The starting design is a 72-residue minibinder that lays a sheet of β-strands across helices and loops near the C-terminus of its target, a zinc-binding protein from the TACK group of archaea.

Target sequence: MCTSQTGQVKVVQPKIISLCHEVAEHENMVWVCDGAANVGQVGHEVGVLLTNMGKARMCCTTAVVACSKPHFEIAERAKKNIVINGCGNRCASKVFENAGKRIDYEIVISKYLKKVPTLNIYMGNVKKIAQIIIEEAKL

Starting design: GVKVTVEKGKFDDDNERTDTVTYKYDDGSKLTIDYDYVYDKKGRLVYYMIFERYKNKNGKFKIKIEEYYIDN

The two are predicted to dock like this:
């Protein structure tokens, strides 16, 4: 950590989080669809926001597709598995269902926001979806 | 009876602003309405959203979202 003596230049340190395999037992885990439309990208940013707020820990959904044993174990020991889908295809939920892993809270973002073929998103959308998840999944 | 509170927001780093209206009812239920506004760099409104969140007296939520894309 660097501290500026002048106070004029602010050094921004990255927020450090645990590696997936280091995640403590009984944490809330969030698994996102990182799809190629606005609702998928909103879901990605919601996962990031929940992690930075300390409400959940984002984990690698694609590792579950890849049948990664450590990620299976993370999903098994999670306090709650929060699964975030972009659209009604429910890809992230299907990944969990196919792997036989418990889903404690599911959301489909296109229930709330129009699916638009763009990667451009508004942070207000991310904040509102995160708020819904925190309340409904009791984080 | 109903108590109404209005909170006007300030622009954030993403050039977005939220105004919030809260209705608190005598039975303990509450309706919160956020009006999110997004502007482009020329100060033109390009998108807004109305986010309604109703919490009934038992603590259960109902959510309604309306979006408006503005063609400039």
């Amino acid at each position: 950590m660097c501290t500026s003596q002048t106070g004029q230049v602010k050094v921004v340190q990255p927020k450090i989080i645990s590696l997936c395999h280091e995640v403590a037992e009984h944490e809330n885990m969030v698994w996102v669809c990182d799809g190629a439309a606005n609702v998928g990208q909103v879901g990605h940013e919601v996962g990031v926001l929940l992690t930075n707020m300390g409400k959940a820990r984002m984990c690698c959904t694609t590792a579950v597709v890849a049948c990664s044993k450590p990620h299976f174990e993370i999903a098994e020991r999670a306090k709650k598995n929060i699964v975030i889908n972009g659209c009604g295809n429910r890809c992230a939920s299907k990944v969990f269902e196919n792997a036989g892993k418990r889903i404690d809270y599911e959301i489909v973002i296109s229930k709330y926001l129009k699916k638009v073929p763009t990667l451009n998103i508004y942070m207000g959308n991310v904040k509102k979806i995160a708020q819904i998840i925190i309340e409904e999944a009791k984080l | 009876g109903v108590k109404v509170t209005v909170e006007k927001g300030k622009f954030d780093d993403d050039n977005e602003r939220t105004d919030t209206v809260t209705y608190k009812y005598d039975d303990g239920s509450k309706l919160t309405i956020d009006y999110d506004y997004v502007y482009d760099k020329k100060g033109r409104l390009v998108y807004y959203m109305i986010f309604e969140r109703y919490k009934n007296k038992n603590g259960k939520f109902k959510i309604k979202i309306e979006e408006y894309y503005i063609d400039n």

In the middle of the interface, binder Asp34 and Asp36 form salt bridges with target Lys128, while binder Met49 and Phe51 lie against it. Binder Phe51, Ile63 and Ile65 together cover target Tyr112 and Ile132, and binder Arg53 and Phe61 meet target Glu135. Binder Val38 and Tyr47 rest on target Tyr122. Hydrogen bonds join binder Tyr47 to target Asn125, binder Glu16 to the backbone of target Met123 and Gly124, and binder Glu67 to target Lys114.

All structures and binding outcomes here are computed, not measured. Each design is compared with the parent sequence, meaning the best design up to that point, and every substitution is in the binder.

## Design 1: positions 51 and 53

Q: Would Phe51→Trp/Arg53→Lys disrupt binding to the target?

A: Yes, binding is predicted to weaken. In strand 4 of the parent, Phe51 touches target Lys128 and Ile132, and Arg53 pairs with target Glu135. The variant has no reliable modelled pose. Tryptophan may be too bulky or lysine too short, but their effects cannot be separated.

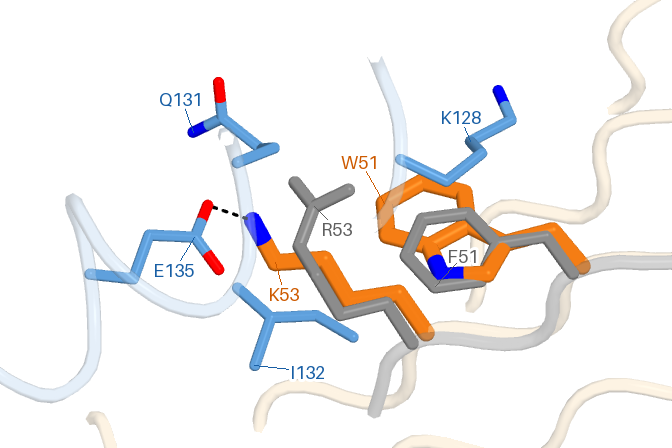
Phe51→Trp/Arg53→Lys, with old side chains in gray, new ones in orange, and target Lys128, Gln131, Ile132 and Glu135 in blue. Throughout, dashed lines are the polar contacts of just the one model drawn; the text goes by what most predictions agree on, which may be fewer bonds.

## Design 2: position 65

Q: After Ile65→Phe, does binding go down?

A: Yes, predicted binding goes down sharply. Ile65, in strand 5, sits against target Tyr112. With phenylalanine the binder cannot be placed with confidence, perhaps because a rigid ring fits poorly in that space.

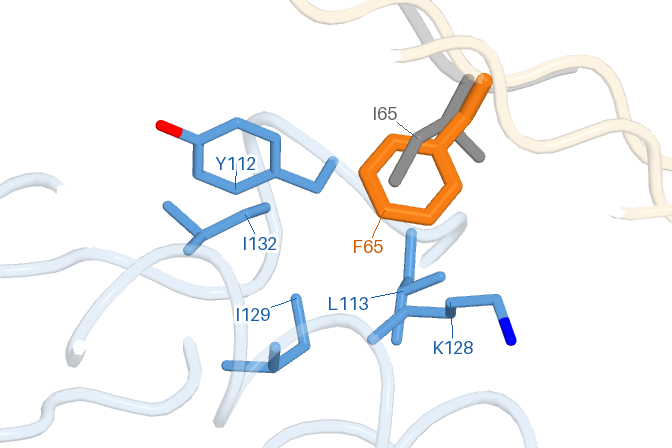
Ile65→Phe beside target Tyr112, Leu113, Lys128, Ile129 and Ile132.

## Design 3: position 63

Q: Does Ile63→Leu make the association with the target less stable?

A: Yes, the modelled association is much less stable. Ile63, also in strand 5, contacts target Tyr112 and Ile132, whereas the variant's placement is uncertain. Leucine has the same size and similar hydrophobicity, which suggests that side-chain shape matters here.

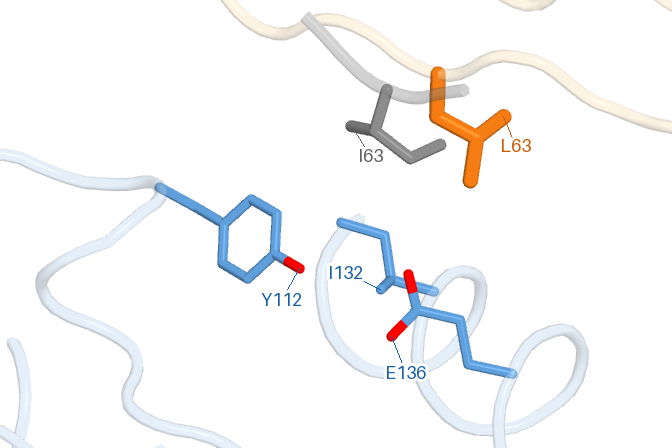
Ile63→Leu beside target Tyr112, Ile132 and Glu136.

## Design 4: positions 34 and 51

Q: Does Asp34→Ser/Phe51→Met reduce affinity for the target?

A: Yes, computed affinity falls steeply. Both original residues touch target Lys128. Serine removes a complementary charge from strand 3, and methionine removes the ring that also meets target Ile132. No dependable pose emerges, and either loss could be responsible.

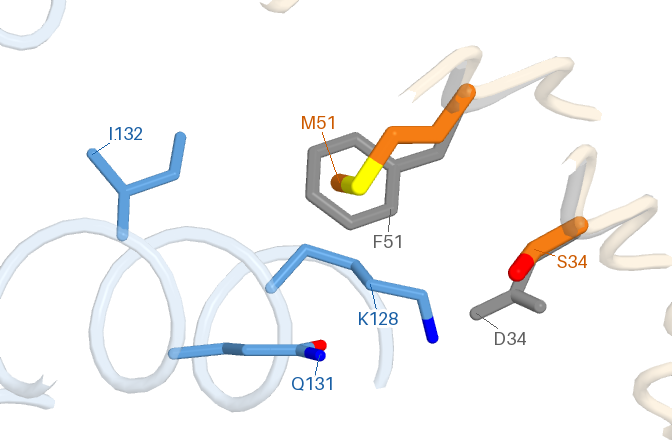
Asp34→Ser/Phe51→Met laid onto the parent's pose, with target Lys128, Gln131 and Ile132.

## Design 5: position 65

Q: What happens to binding with Ile65→His?

A: Predicted binding decreases greatly. A polar ring replaces the hydrocarbon against target Tyr112, and the model settles on no clear arrangement. Together with the phenylalanine result, this suggests that rings suit the position poorly.

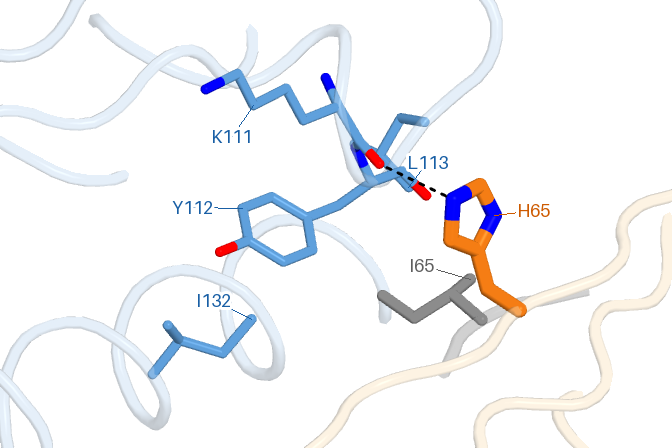
Ile65→His beside target Lys111, Tyr112, Leu113 and Ile132.

## Design 6: position 63

Q: Would Ile63→Phe disrupt binding?

A: No, it is predicted to enhance binding, and this design becomes the parent sequence. Phe63 touches the same target residues, Tyr112 and Ile132, and its broad ring may cover them better.

Nearby, binder Lys55 gains a salt bridge with target Glu135, binder Phe61 reaches target Glu136, and binder Tyr69 meets target Lys114. Binder Ile65 eases away from target Tyr112.

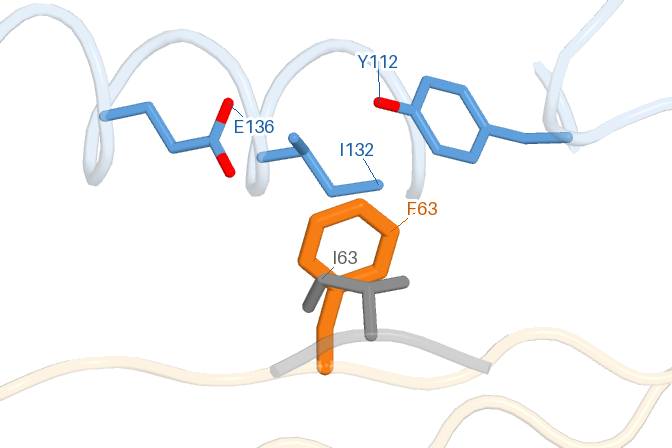
Ile63→Phe beside target Tyr112, Ile132 and Glu136.

## Design 7: position 68

Q: Does binding go down after Tyr68→Phe?

A: Yes, it goes down in the model. Neither residue at this strand 5 position touches the target steadily, so direct contacts do not explain the result. Among several shifts elsewhere, binder Glu16 loses contact with target Tyr122, and binder Lys55 loses its salt bridge.

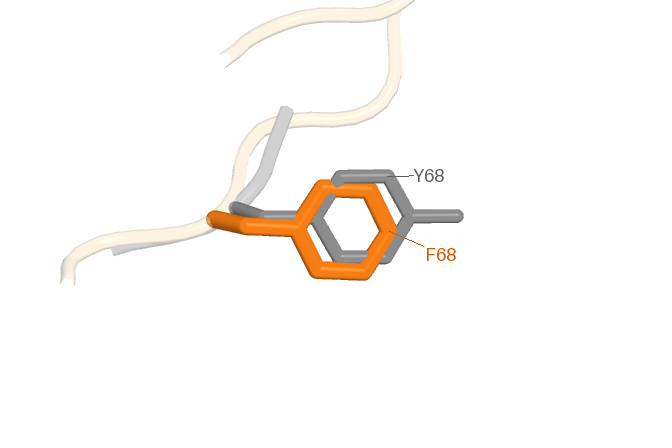
Tyr68→Phe, with no target residue close enough to be drawn.

## Design 8: positions 34 and 36

Q: Does Asp34→Ile/Asp36→Arg make the association less stable?

A: Yes, it is expected to be far less stable. Both strand 3 aspartates pair with target Lys128 in the parent, and the variant has no trustworthy pose. Removing both negative charges and adding a positive one probably turns attraction to that lysine into repulsion.

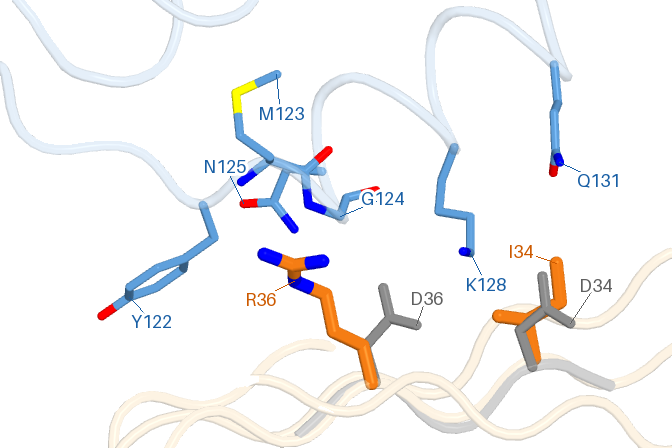
Asp34→Ile/Asp36→Arg laid onto the parent's pose, with target residues including Tyr122, Asn125, Lys128 and Gln131.

## Design 9: position 61

Q: Does Phe61→Tyr reduce affinity?

A: Yes, predicted affinity decreases. Phe61, in strand 5, lies against target Glu135 and Glu136, while tyrosine keeps only Glu135. Binder Phe63 also leaves target Tyr112, and binder Arg53 comes near the like charge of target Lys128. Accommodating the hydroxyl may unsettle this end of the sheet.

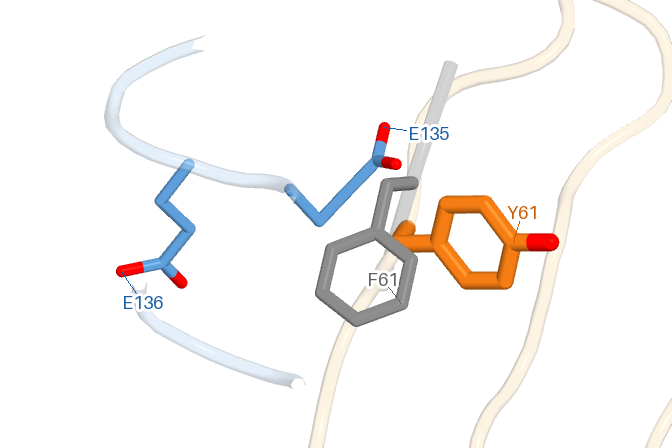
Phe61→Tyr beside target Glu135 and Glu136.

## Design 10: positions 34 and 65

Q: What does Asp34→Glu/Ile65→Gln do to binding?

A: Computed binding drops markedly, leaving the pose uncertain. Glutamate keeps the charge that pairs with target Lys128 but extends it farther. Glutamine puts a polar amide where Ile65 grazes target Tyr112, Leu113, Ile129 and Ile132. Either could be a poor match.

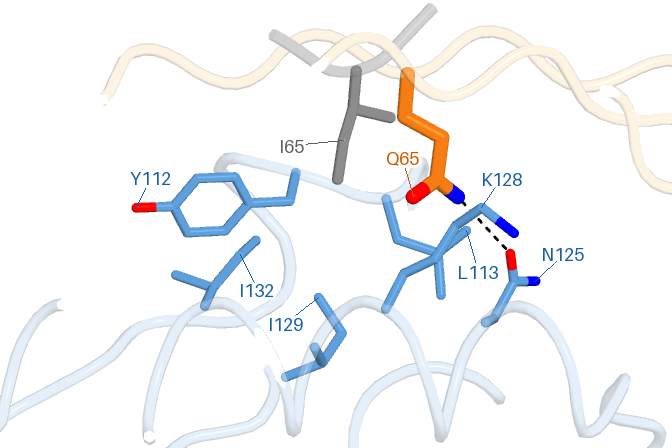
Ile65→Gln among target residues including Tyr112, Leu113, Ile129 and Ile132.

## Design 11: position 34

Q: Would Asp34→Ser alone disrupt binding?

A: Yes, binding is predicted to be severely disrupted. Aspartate lies against target Lys128 and forms a salt bridge with it, whereas the small, neutral serine hardly reaches it. Other contacts shift too, but this isolated substitution points to the charge pair as a major support of the interface.

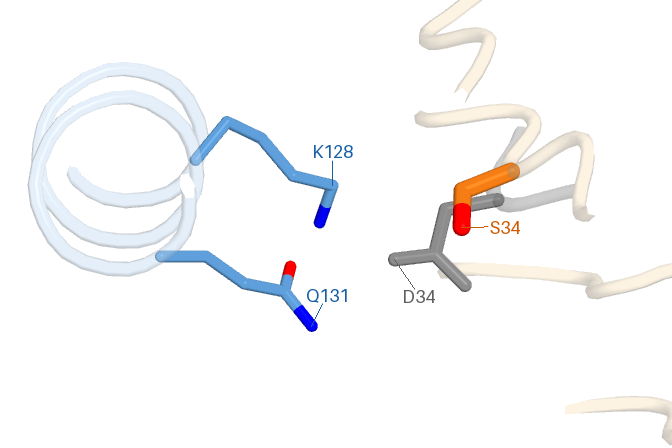
Asp34→Ser beside target Lys128 and Gln131.

## Design 12: position 67

Q: After Glu67→Asp, does binding go down?

A: No, predicted binding goes up instead, and Asp67 joins Phe63 in the parent sequence. Both acids at this strand 5 position touch target Leu113 and Lys114 and hydrogen-bond to the lysine's backbone. Aspartate adds a salt bridge and a further backbone hydrogen bond with that lysine, so its shorter reach seems to suit the loop.

Elsewhere, binder Ile65 takes over target Tyr112 from binder Phe63, which now meets target Glu135. The contacts that binder Lys55 and Phe61 gain in design 6 disappear.

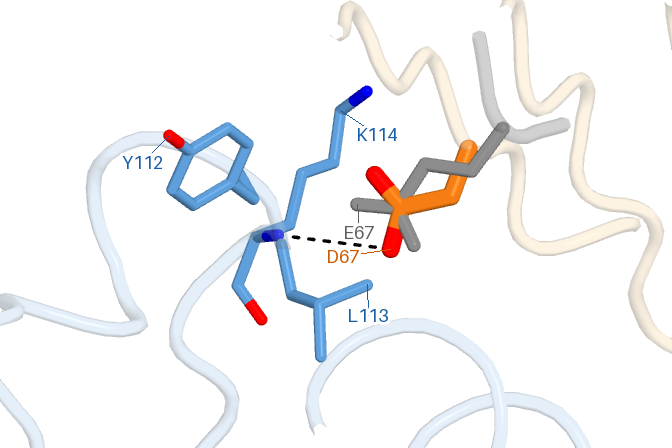
Glu67→Asp beside target Tyr112, Leu113 and Lys114.

## Design 13: position 69

Q: Does Tyr69→Met make the association less stable?

A: Yes, modelled stability falls substantially. Both side chains reach from strand 5 to target Val116, and no other contact changes. The contacts therefore leave this large loss unexplained.

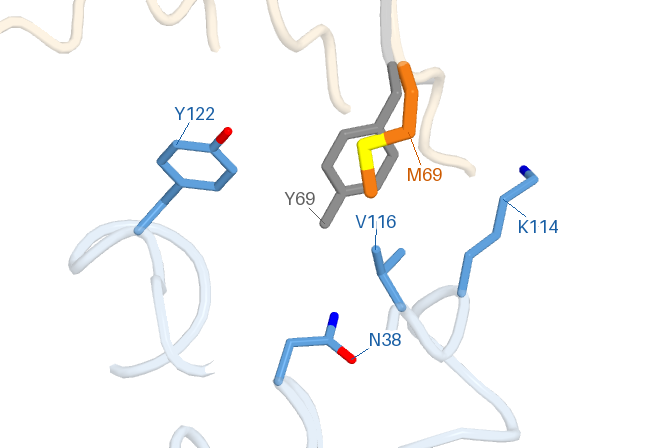
Tyr69→Met beside target Asn38, Lys114, Val116 and Tyr122.

## Design 14: position 69

Q: Does Tyr69→Gln reduce affinity?

A: Yes, affinity is predicted to be much lower. Tyrosine rests on target Val116, but glutamine only brushes target Val116 and Tyr122. Binder Asp67 also loses its salt bridge with target Lys114. Since both flexible replacements fare badly, tyrosine's rigid ring or its hydroxyl may help steady this edge.

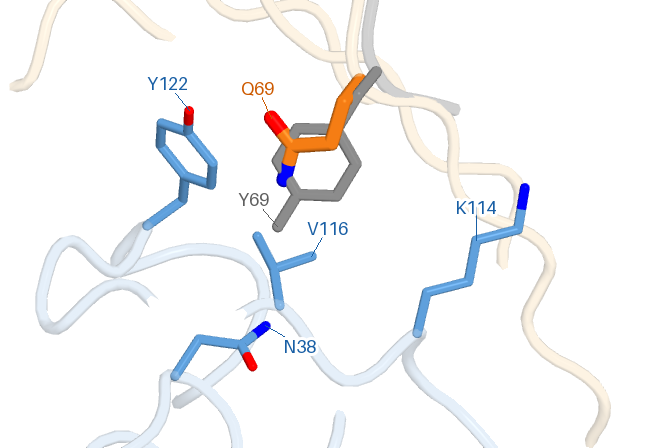
Tyr69→Gln beside target Asn38, Lys114, Val116 and Tyr122.

## Design 15: positions 12 and 34

Q: What happens to binding with Asp12→Gln/Asp34→Arg?

A: Predicted binding decreases sharply. Loop position 12 only skims target Lys127, before and after. Arg34 still touches target Lys128, but a like charge replaces the salt bridge. That is the likelier cause, given the serine result, though this pair does not isolate it. A salt bridge gained between binder Arg53 and target Glu135 does not compensate.

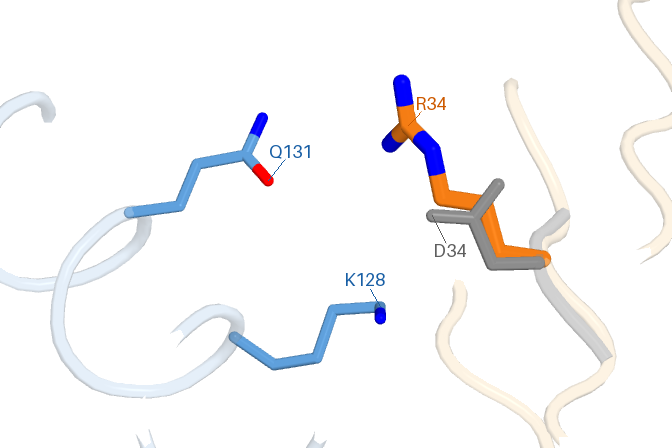
Asp34→Arg beside target Lys128 and Gln131.

## Design 16: positions 14 and 61

Q: Would Asp14→Tyr/Phe61→Val disrupt binding?

A: No, computed binding improves, and both substitutions enter the parent sequence. Loop residue 14 stays against target Met123, and residue 61 against target Glu135. Binder Glu16 gains packing with target Met123, and binder Tyr69 with target Tyr122. An aromatic ring may suit methionine better than an acid does, and valine favors β-strands, but neither substitution can take the credit alone.

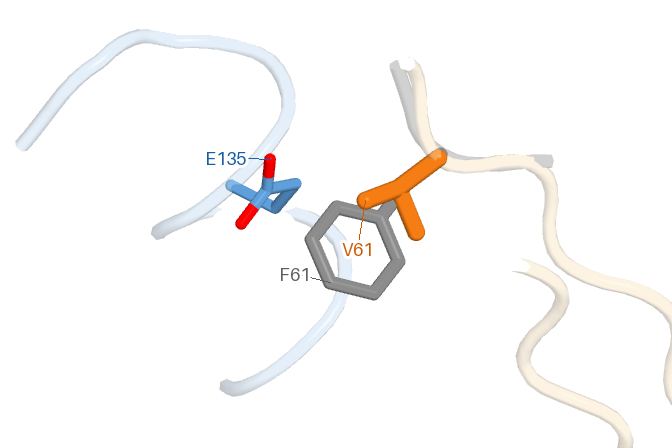
Phe61→Val beside target Glu135.

## Design 17: position 67

Q: Does binding go down after Asp67→Asn?

A: Yes, it is predicted to go down. Asparagine still touches target Leu113 and hydrogen-bonds to the backbone of target Tyr112 and Lys114. However, it loses the salt bridge, the packing and a backbone hydrogen bond with that lysine. The two side chains are nearly equal in size, so charge is probably the difference.

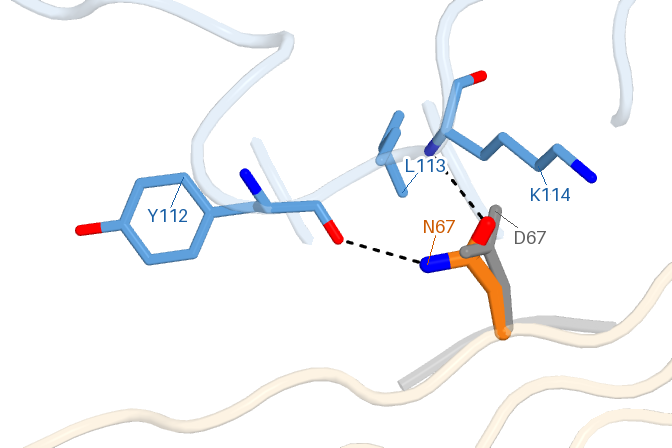
Asp67→Asn beside target Tyr112, Leu113 and Lys114.

## Design 18: position 65

Q: Does Ile65→Met make the association less stable?

A: No, predicted stability is about the same, and the parent sequence keeps isoleucine. Methionine retains target Tyr112 and Leu113 and also reaches target Lys128 and Ile129. Meanwhile, binder Tyr69 loses its hydrogen bond to target Asn38 and its contact with target Tyr122. A flexible hydrophobic chain seems to fit, with gains and losses perhaps cancelling.

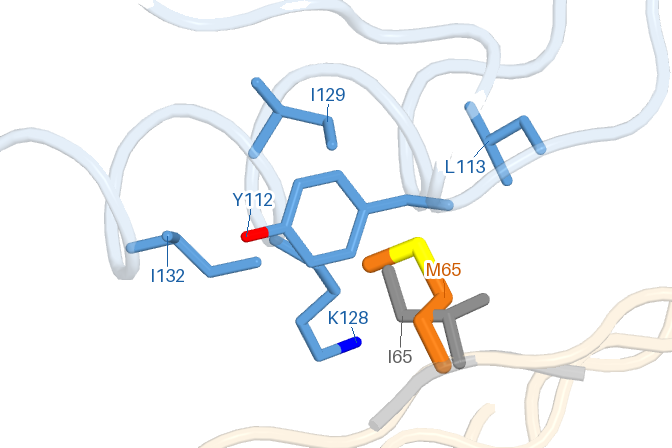
Ile65→Met beside target Tyr112, Leu113, Lys128, Ile129 and Ile132.

## What this target wants from a binder

The best design overall is design 16, which carries Asp14→Tyr/Phe61→Val/Ile63→Phe/Glu67→Asp. It is predicted to bind far better than the starting design, with a confidently modelled interface.

Final sequence: GVKVTVEKGKFDDYNERTDTVTYKYDDGSKLTIDYDYVYDKKGRLVYYMIFERYKNKNGKVKFKIEDYYIDN

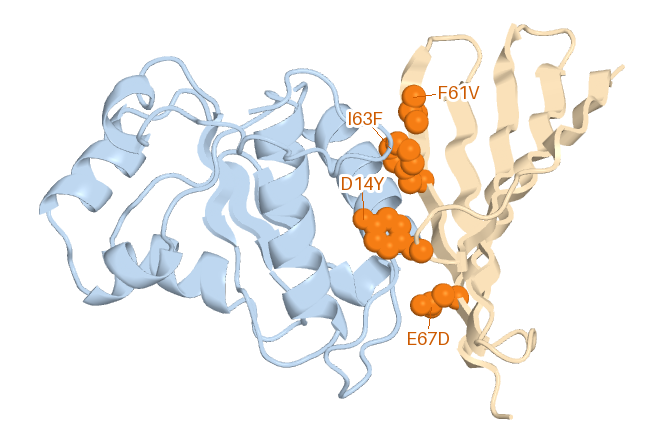
The whole final complex, with the target in pale blue, the binder in pale orange, and side chains that differ from the start as orange spheres.

The predictions favor short acidic side chains facing the target's lysines: binder Asp34 at target Lys128, and binder Asp67 at target Lys114. Single substitutions support both. Binder Asp36 also pairs with target Lys128, although it is never changed alone.

Over target Tyr112, Leu113 and Ile132, they favor hydrophobic residues of particular shapes, with phenylalanine at binder position 63 and isoleucine or methionine at 65. At the edges, they favor binder Tyr69 against target Val116 and Tyr122, and binder Tyr14 and Val61, as a pair, against target Met123 and Glu135. Binder Glu16, Val38, Tyr47, Met49, Phe51 and Arg53 complete the modelled interface, but their individual contributions are untested.

In the binder, the predictions argue against removing the negative charge at 34 or 67, placing a ring at 65, using leucine at 63 or tyrosine at 61, and exchanging Tyr69 for a flexible chain. They also favor tyrosine over phenylalanine at 68, even though that position has no steady contact with the target.